Mutating a nanobody against a Lasiodiplodia AA1-like domain-containing protein

Target sequence: MKFITAAAATAAAALLNAAAALAPPTPSSDPSVVATYLIQDFLIGFVDNVVSFKVGMINGETAAECSTSGSAVVSNQSYTCNNSYFSFTLDTDELPFNLTLRENWDQGPIAGSTLIFYHSQNVVIQLRYVE

Starting nanobody sequence: QVQLQESGGGLVQAGGSLRLSCAASGSISSIDFLDWDRQAPGKQRELVATITGNGKALYADSVKGRFTISRDNAKNTVYLQMNSLKPEDTAVYYCNALFPRGSRGYDDYWGQGTQVTVSS

Predicted complex (target, then binder):
Amino acid sequence: MKFITAAAATAAAALLNAAAALAPPTPSSDPSVVATYLIQDFLIGFVDNVVSFKVGMINGETAAECSTSGSAVVSNQSYTCNNSYFSFTLDTDELPFNLTLRENWDQGPIAGSTLIFYHSQNVVIQLRYVE
Amino acid sequence: QVQLQESGGGLVQAGGSLRLSCAASGSISSIDFLDWDRQAPGKQRELVATITGNGKALYADSVKGRFTISRDNAKNTVYLQMNSLKPEDTAVYYCNALFPRGSRGYDDYWGQGTQVTVSS
């Protein structure tokens, strides 16, 4: 992944959108990556203290819907999604925000992080075994 | 509907200061994000600073310690105080207000922009 934070996200988004002019290096060939998801419909509101997003699969299906409401997100706290195999943390102390997604996997938990803005759509996140 | 109008741009020497204003046509108290973005020629638009509906101010690394965002809800105005200006800060600065739209993120409203030029 070419990895200024925005550049990595941009390359992944270009691959998703078939904008093949950037023909990104295929990060999916990295053998340490166990799962690749899209963070979709990311919404954060500080007036109503809400966070929501979908965990999208590359095939277009939704693996999980994740949300909080009623209290401001605490950066070190884990929040469980509607699919209890998925949980997340969100660090909002700086921009871009840092989203970490975790998933219970057969061979042990996997996790990955991505930088995300409140305007972002279809942000790629790659999960690896937690050590 | 909110209309946004920026003002306060101009020509300034490096090391100088400017204060940008963004006047809104309606209440800003319930808006989740009030942003200043900038776009230099040939560059992508980038977020400079945001102030959230609950008063949290967040900054791009390139302006931290030099720029301060603030809001005056009674005047429906957002400010950007820019100190210690550098030639790299030369850009059109845009005010942006973000409103929630269901599960698909935000609808946003943009001002027309104000030019800031920092000469060496």
């Amino acid at each position: 992944m070419k990895f200024i934070t925005a550049a990595a996200a941009t390359a992944a988004a270009a691959l998703l959108n078939a904008a093949a002019a950037l023909a990104p290096p295929t990060p999916s060939s990295d053998p340490s990556v166990v799962a690749t998801y899209l963070i979709q419909d990311f919404l954060i509101g500080f007036v109503d203290n809400v966070v929501s997003f979908k965990v999208g699969m590359i095939n277009g299906e939704t693996a999980a819907e994740c949300s909080t409401s009623g209290s401001a997100v605490v950066s070190n706290q884990s929040y469980t999604c509607n699919n209890s195999y998925f949980s997340f943390t969100l660090d909002t102390d700086e921009l871009p925000f840092n989203l970490t997604l975790r998933e219970n996997w057969d061979q042990g938990p996997i996790a990955g992080s991505t930088l995300i803005f409140y305007h972002s759509q279809n942000v790629v996140i790659q999960l690896r075994y937690v050590e | 509907q909110v209309q946004l109008q920026e003002s306060g741009g101009g020509l300034v020497q490096a090391g100088g200061s400017l204060r940008l204003s963004c006047a809104a046509s309606g209440s800003i108290s319930s808006i989740d994000f009030l942003d200043w973005d900038r776009q230099a020629p040939g560059k992508q638009r980038e977020l400079v600073a945001t102030i959230t509906g609950n008063g949290k101010a967040l900054y791009a690394d390139s302006v931290k310690g030099r720029f301060t965002i603030s809001r005056d809800n009674a005047k429906n105005t957002v400010y950007l105080q820019m100190n210690s200006l550098k030639p790299e800060d030369t850009a059109v600065y845009y005010c942006n207000a973000l409103f929630p739209r269901g599960s698909r993120g935000y609808d946003d409203y943009w001002g027309q922009g104000t030019q800031v030029t920092v000469s060496s």

The site combines target strand residues, including L43 to G45 and F97, with loops around F46, T92 to L95, and Y118. It offers hydrophobic side chains and accessible backbone groups. Numbering is sequential along each chain, with no antibody scheme. All structures and binding effects here are predictions, not experimental findings. Each design mutates the incumbent, the best binder so far.

1. R104->K changes a CDR3 residue with no lasting target contact. The binder is predicted to be about as sticky as before. Lysine keeps the charge and also finds no steady partner, which probably explains the tie. The starting design stays the incumbent.

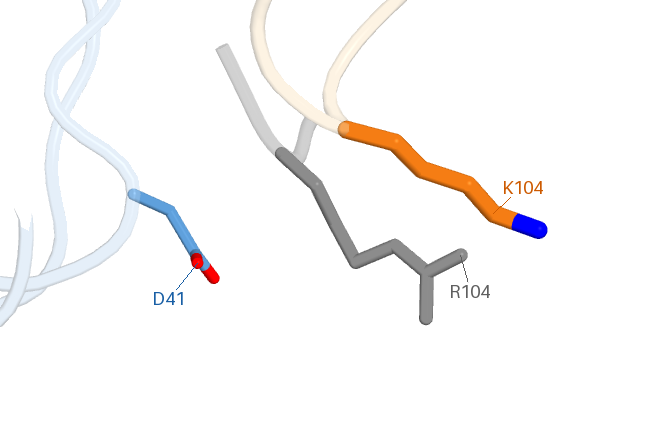
R104->K near target D41, with the old side chain gray, the new one orange and target residues blue. Here and below, any dashes link polar atoms that lie close in one sampled model; a bond that most other predictions lack is treated as absent in the text.

2. L58->Y replaces a CDR2 leucine lying against target D93, E94, L95 and F97. Here predicted binding rises, and the mutation is kept. Tyrosine still packs on the last three and adds a hydrogen bond to the target's T92 backbone. A ring with a polar tip seems to suit this partly greasy, partly polar patch.

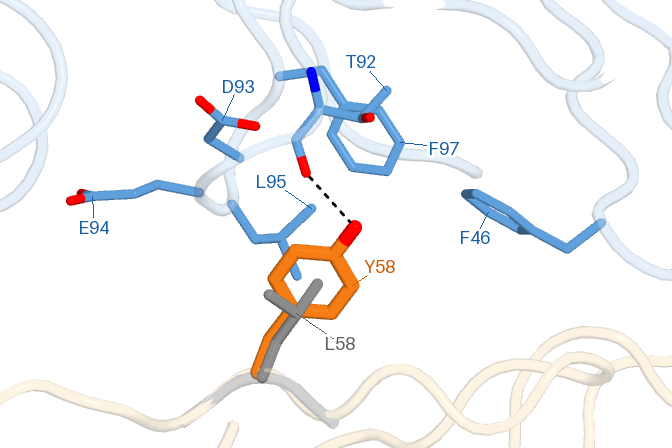
L58->Y superimposed beside target T92 to L95 and F97.

3. L98->F + P100->V + S103->R alters CDR3, where L98 packs on target Y118 and H119, P100 has no stable contact, and S103 grazes target D41. The variant is predicted to associate more readily and becomes the incumbent. The pose shifts: F98 adds target L43, V100 covers L43 and G45, and R103 brushes L43, V50 and S52. Broader hydrophobic coverage may outweigh binder Y106's lost hydrogen bond to the target's I44 backbone, though no single mutation can be credited.

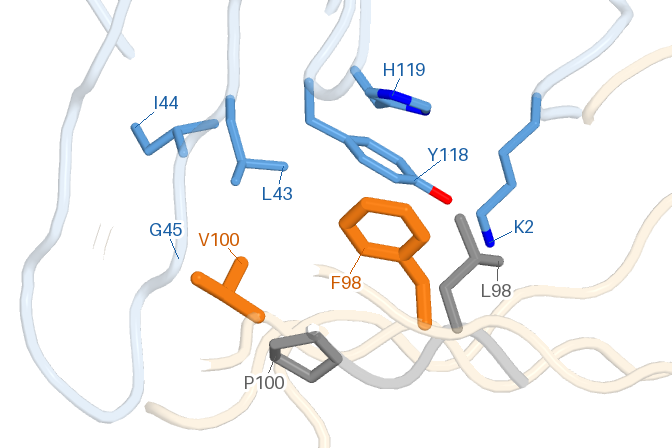
L98->F and P100->V with target L43, G45, Y118 and H119.

4. S30->L + F33->G + D35->W alters CDR1. S30 skims target V47; F33 packs on I44, F46, F97 and Y118; D35 forms a salt bridge with K2 and a hydrogen bond with Y118. Relative to the incumbent, the model strongly disfavors this complex and finds no reliable pose. Removing a ring and replacing a paired charge with bulk could each be responsible.

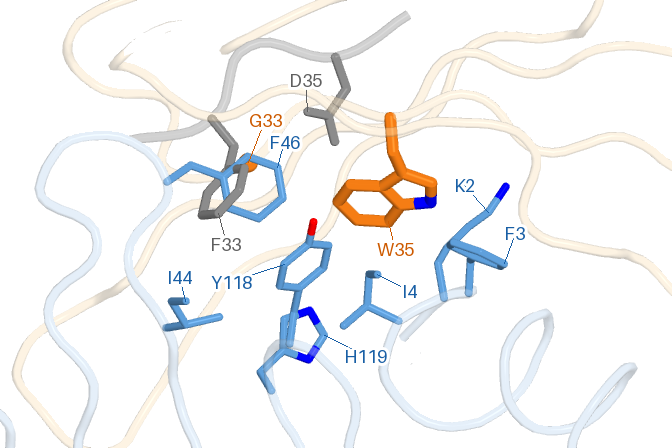
F33->G and D35->W with target K2, I44, F46 and Y118.

5. F33->Y adds a hydroxyl to the ring nestled among target I44, F46, F97 and Y118. Placed in the incumbent, it shifts predicted binding sharply downward, leaving no convincing placement. This hydrophobic cluster probably lacks room or a partner for the hydroxyl.

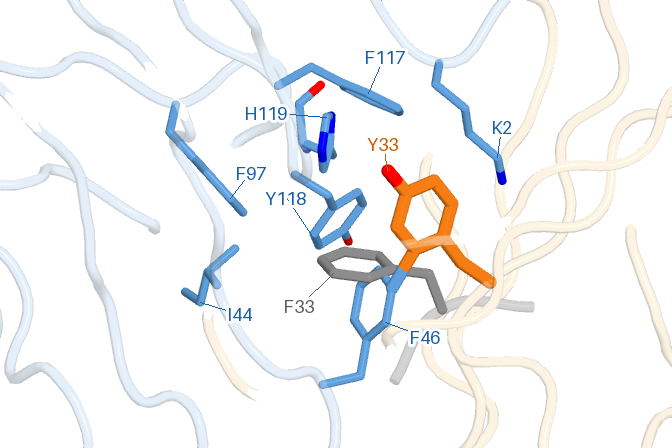
F33->Y among target I44, F46, F97 and Y118.

6. T52->V + N54->L + F98->N changes two CDR2 residues resting on target F46, plus the ring against target L43, Y118 and H119. The combination seems to hurt modelled binding. V52 still meets F46, L54 loses steady contact, and N98 only hydrogen-bonds to H119. That bond may be poor compensation for the lost packing.

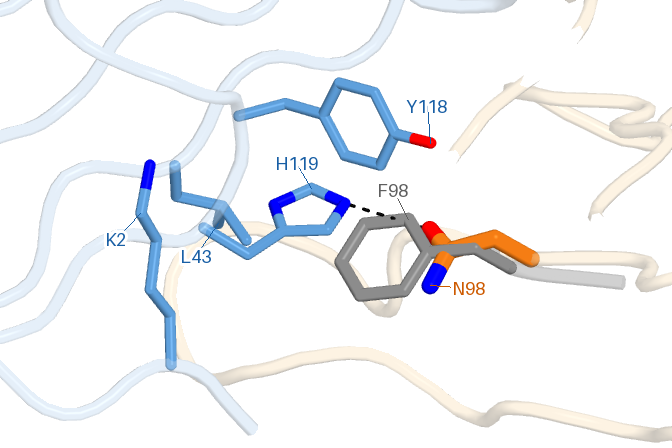
F98->N beside target L43, Y118 and H119.

7. I31->L + G53->N + Y106->V changes two residues at the edge of target V47, with G53 also skimming F46, and a tyrosine packed on target L43 and H119. The binder is predicted to be less sticky. N53 packs on F46 and V47, but V106 disengages and the pose moves. Binder N54, K56 and F98 lose contacts with target F46, T92 and L43, respectively, so the local gain apparently comes with wider losses.

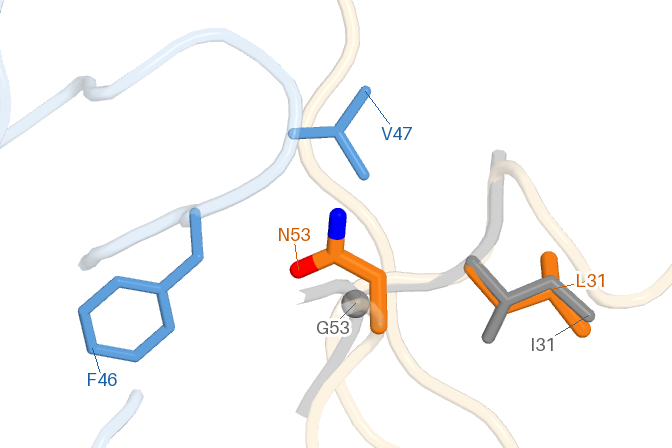
G53->N and I31->L near target F46 and V47.

8. D35->V replaces the carboxylate that pairs with target K2 and hydrogen-bonds to Y118. Here predicted binding falls steeply, and no dependable pose emerges. Valine can make neither interaction, suggesting that this position needs its polar chemistry.

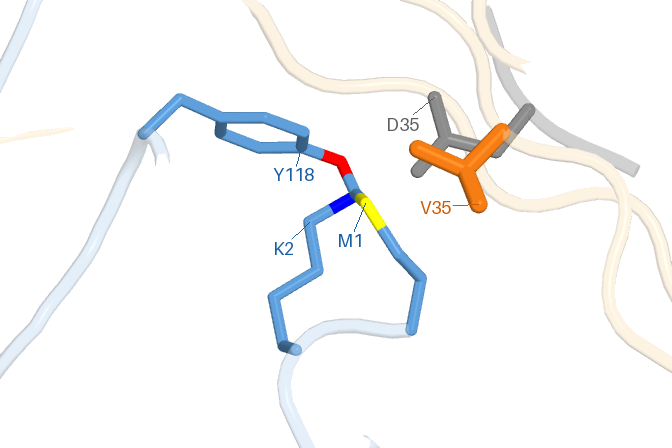
D35->V superimposed beside target K2 and Y118.

9. N54->F + Y58->I + Y106->N changes the binder's contacts with target F46, the T92 to F97 patch, and L43 and H119, respectively. The variant is predicted to associate far less readily, with no trustworthy pose. Losing two interface tyrosines is a plausible cause, although crowding by F54 cannot be excluded.

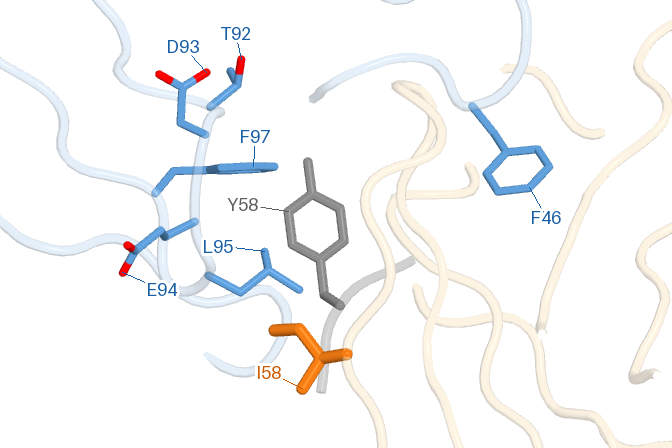
Y58->I beside target T92, E94, L95 and F97.

10. S30->L + T52->V changes a serine grazing target V47 and a threonine packed on target F46. Relative to the incumbent, the pair appears to disfavor the modelled complex. Both positions keep their contacts. Binder N54 leaves F46, while R103 gains packing on target V50 and a hydrogen bond to S67. These contacts do not clearly explain the decline.

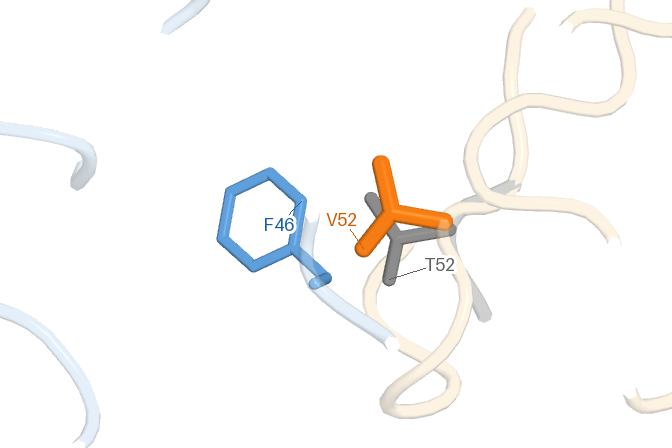
T52->V superimposed beside target F46.

11. D32->L + N96->W + Y106->V changes three contacting residues. D32 packs on target G45 and V47 and hydrogen-bonds to the F46 and V47 backbone; N96 hydrogen-bonds to target K2; Y106 lies on L43 and H119. Together the mutations shift predicted binding far downward, and the model cannot place the binder with confidence. Leucine cannot reproduce D32's bonds, a likely cost, but the other mutations may contribute.

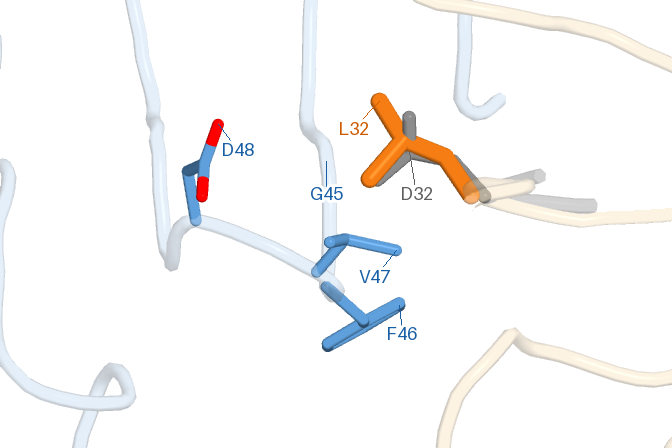
D32->L superimposed beside target G45, F46 and V47.

12. Y58->L + G102->F + Y106->T changes the tyrosine bonded to target T92, a glycine just reaching target V50, and the tyrosine on L43 and H119. This seems to hurt modelled binding. F102 packs on V50 and binder V100 gains target I44. However, L58 lacks the T92 bond, T106 only brushes L43, and binder F98 loses L43. The reversal at position 58, consistent with design 2, probably contributes.

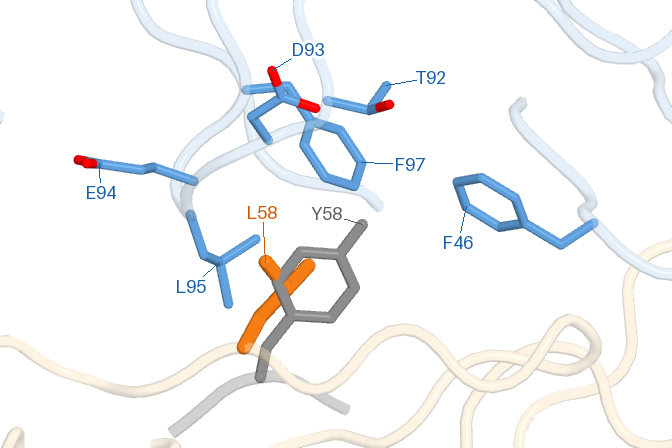
Y58->L beside target T92, E94, L95 and F97.

13. I31->A + T50->S trims a CDR1 residue skimming target V47 and a CDR2 residue skimming target L95. The binder is predicted to be stickier and becomes the incumbent. Both light contacts persist, S50 also grazes target Y118, and binder N96 gains a hydrogen bond to Y118. Smaller side chains may let the surfaces settle together, but the two effects are not separated.

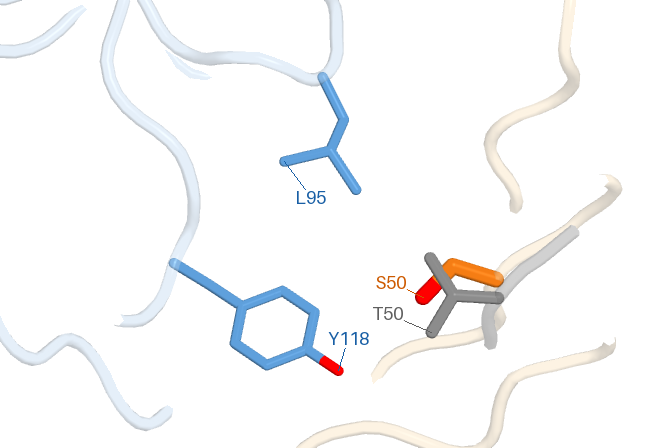
T50->S near target L95 and Y118.

14. L34->M + F98->A + G105->D changes a leucine with no steady target contact, the ring on target L43, Y118 and H119, and a glycine grazing L43. Here predicted binding drops greatly. M34 and D105 add no contacts, and A98 only brushes Y118. Binder N96 loses its Y118 bond, and R103 trades a backbone hydrogen bond to target S52 for packing. The missing ring is the likeliest cause.

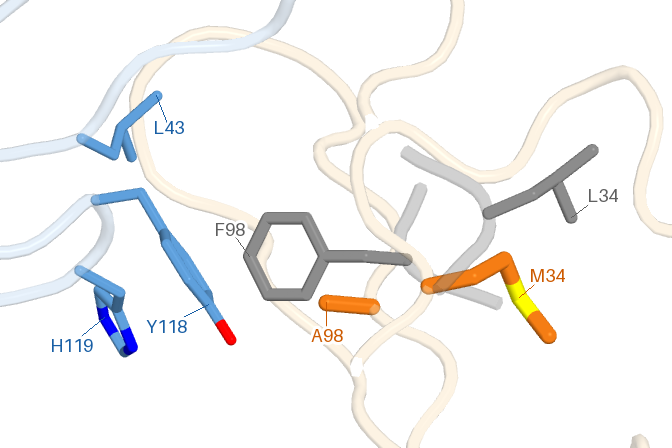
F98->A and L34->M with target L43, Y118 and H119.

15. F98->A + Y106->N replaces two CDR3 rings, both against target H119, with F98 also covering L43 and Y118. The variant is predicted to associate much less readily and has no credible pose. Stripping both rings probably leaves too little to hold CDR3 on this patch.

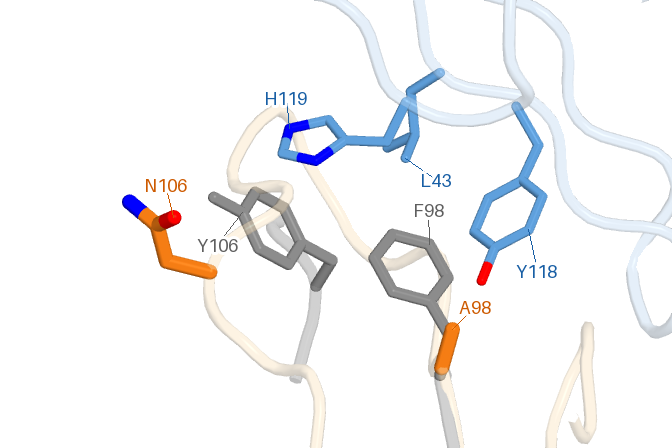
F98->A and Y106->N superimposed beside target L43, Y118 and H119.

The best design is number 13, carrying I31->A + T50->S + L58->Y + L98->F + P100->V + S103->R. Its interface is confidently modelled, and it is predicted to bind far better than the start.

Final sequence: QVQLQESGGGLVQAGGSLRLSCAASGSISSADFLDWDRQAPGKQRELVASITGNGKAYYADSVKGRFTISRDNAKNTVYLQMNSLKPEDTAVYYCNAFFVRGRRGYDDYWGQGTQVTVSS

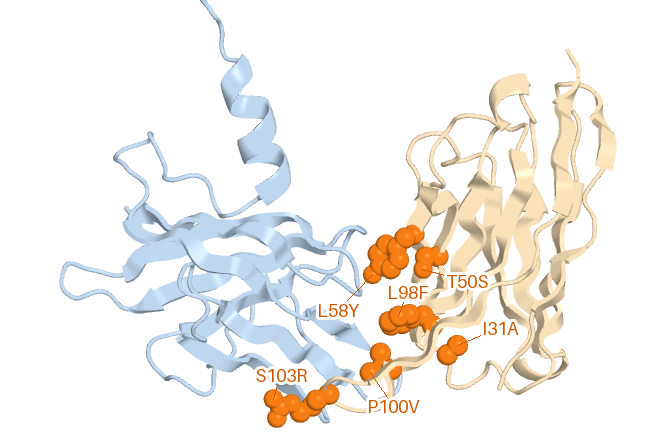
The whole final complex, with the target pale blue, the binder pale orange and mutated side chains as orange spheres.

The predictions favor a binder that covers this target's hydrophobic patches with rings and places polar groups precisely. The clearest evidence comes from single mutations: phenylalanine at binder position 33 against target I44, F46, F97 and Y118, aspartate at 35 bonded to Y118, and tyrosine at 58 reaching the T92 backbone.

Combined mutations give less direct support for binder F98, V100 and Y106 over target L43, G45, Y118 and H119, for D32 on the F46 and V47 backbone, and for small residues at 31 and 50. The favored design also keeps binder T52 and N54 against target F46, N96 bonded to Y118, and K64 paired with E94.

The predictions argue against a hydroxyl on the ring at binder position 33, hydrophobic replacements for D32 or D35, and smaller side chains at 58, 98 or 106.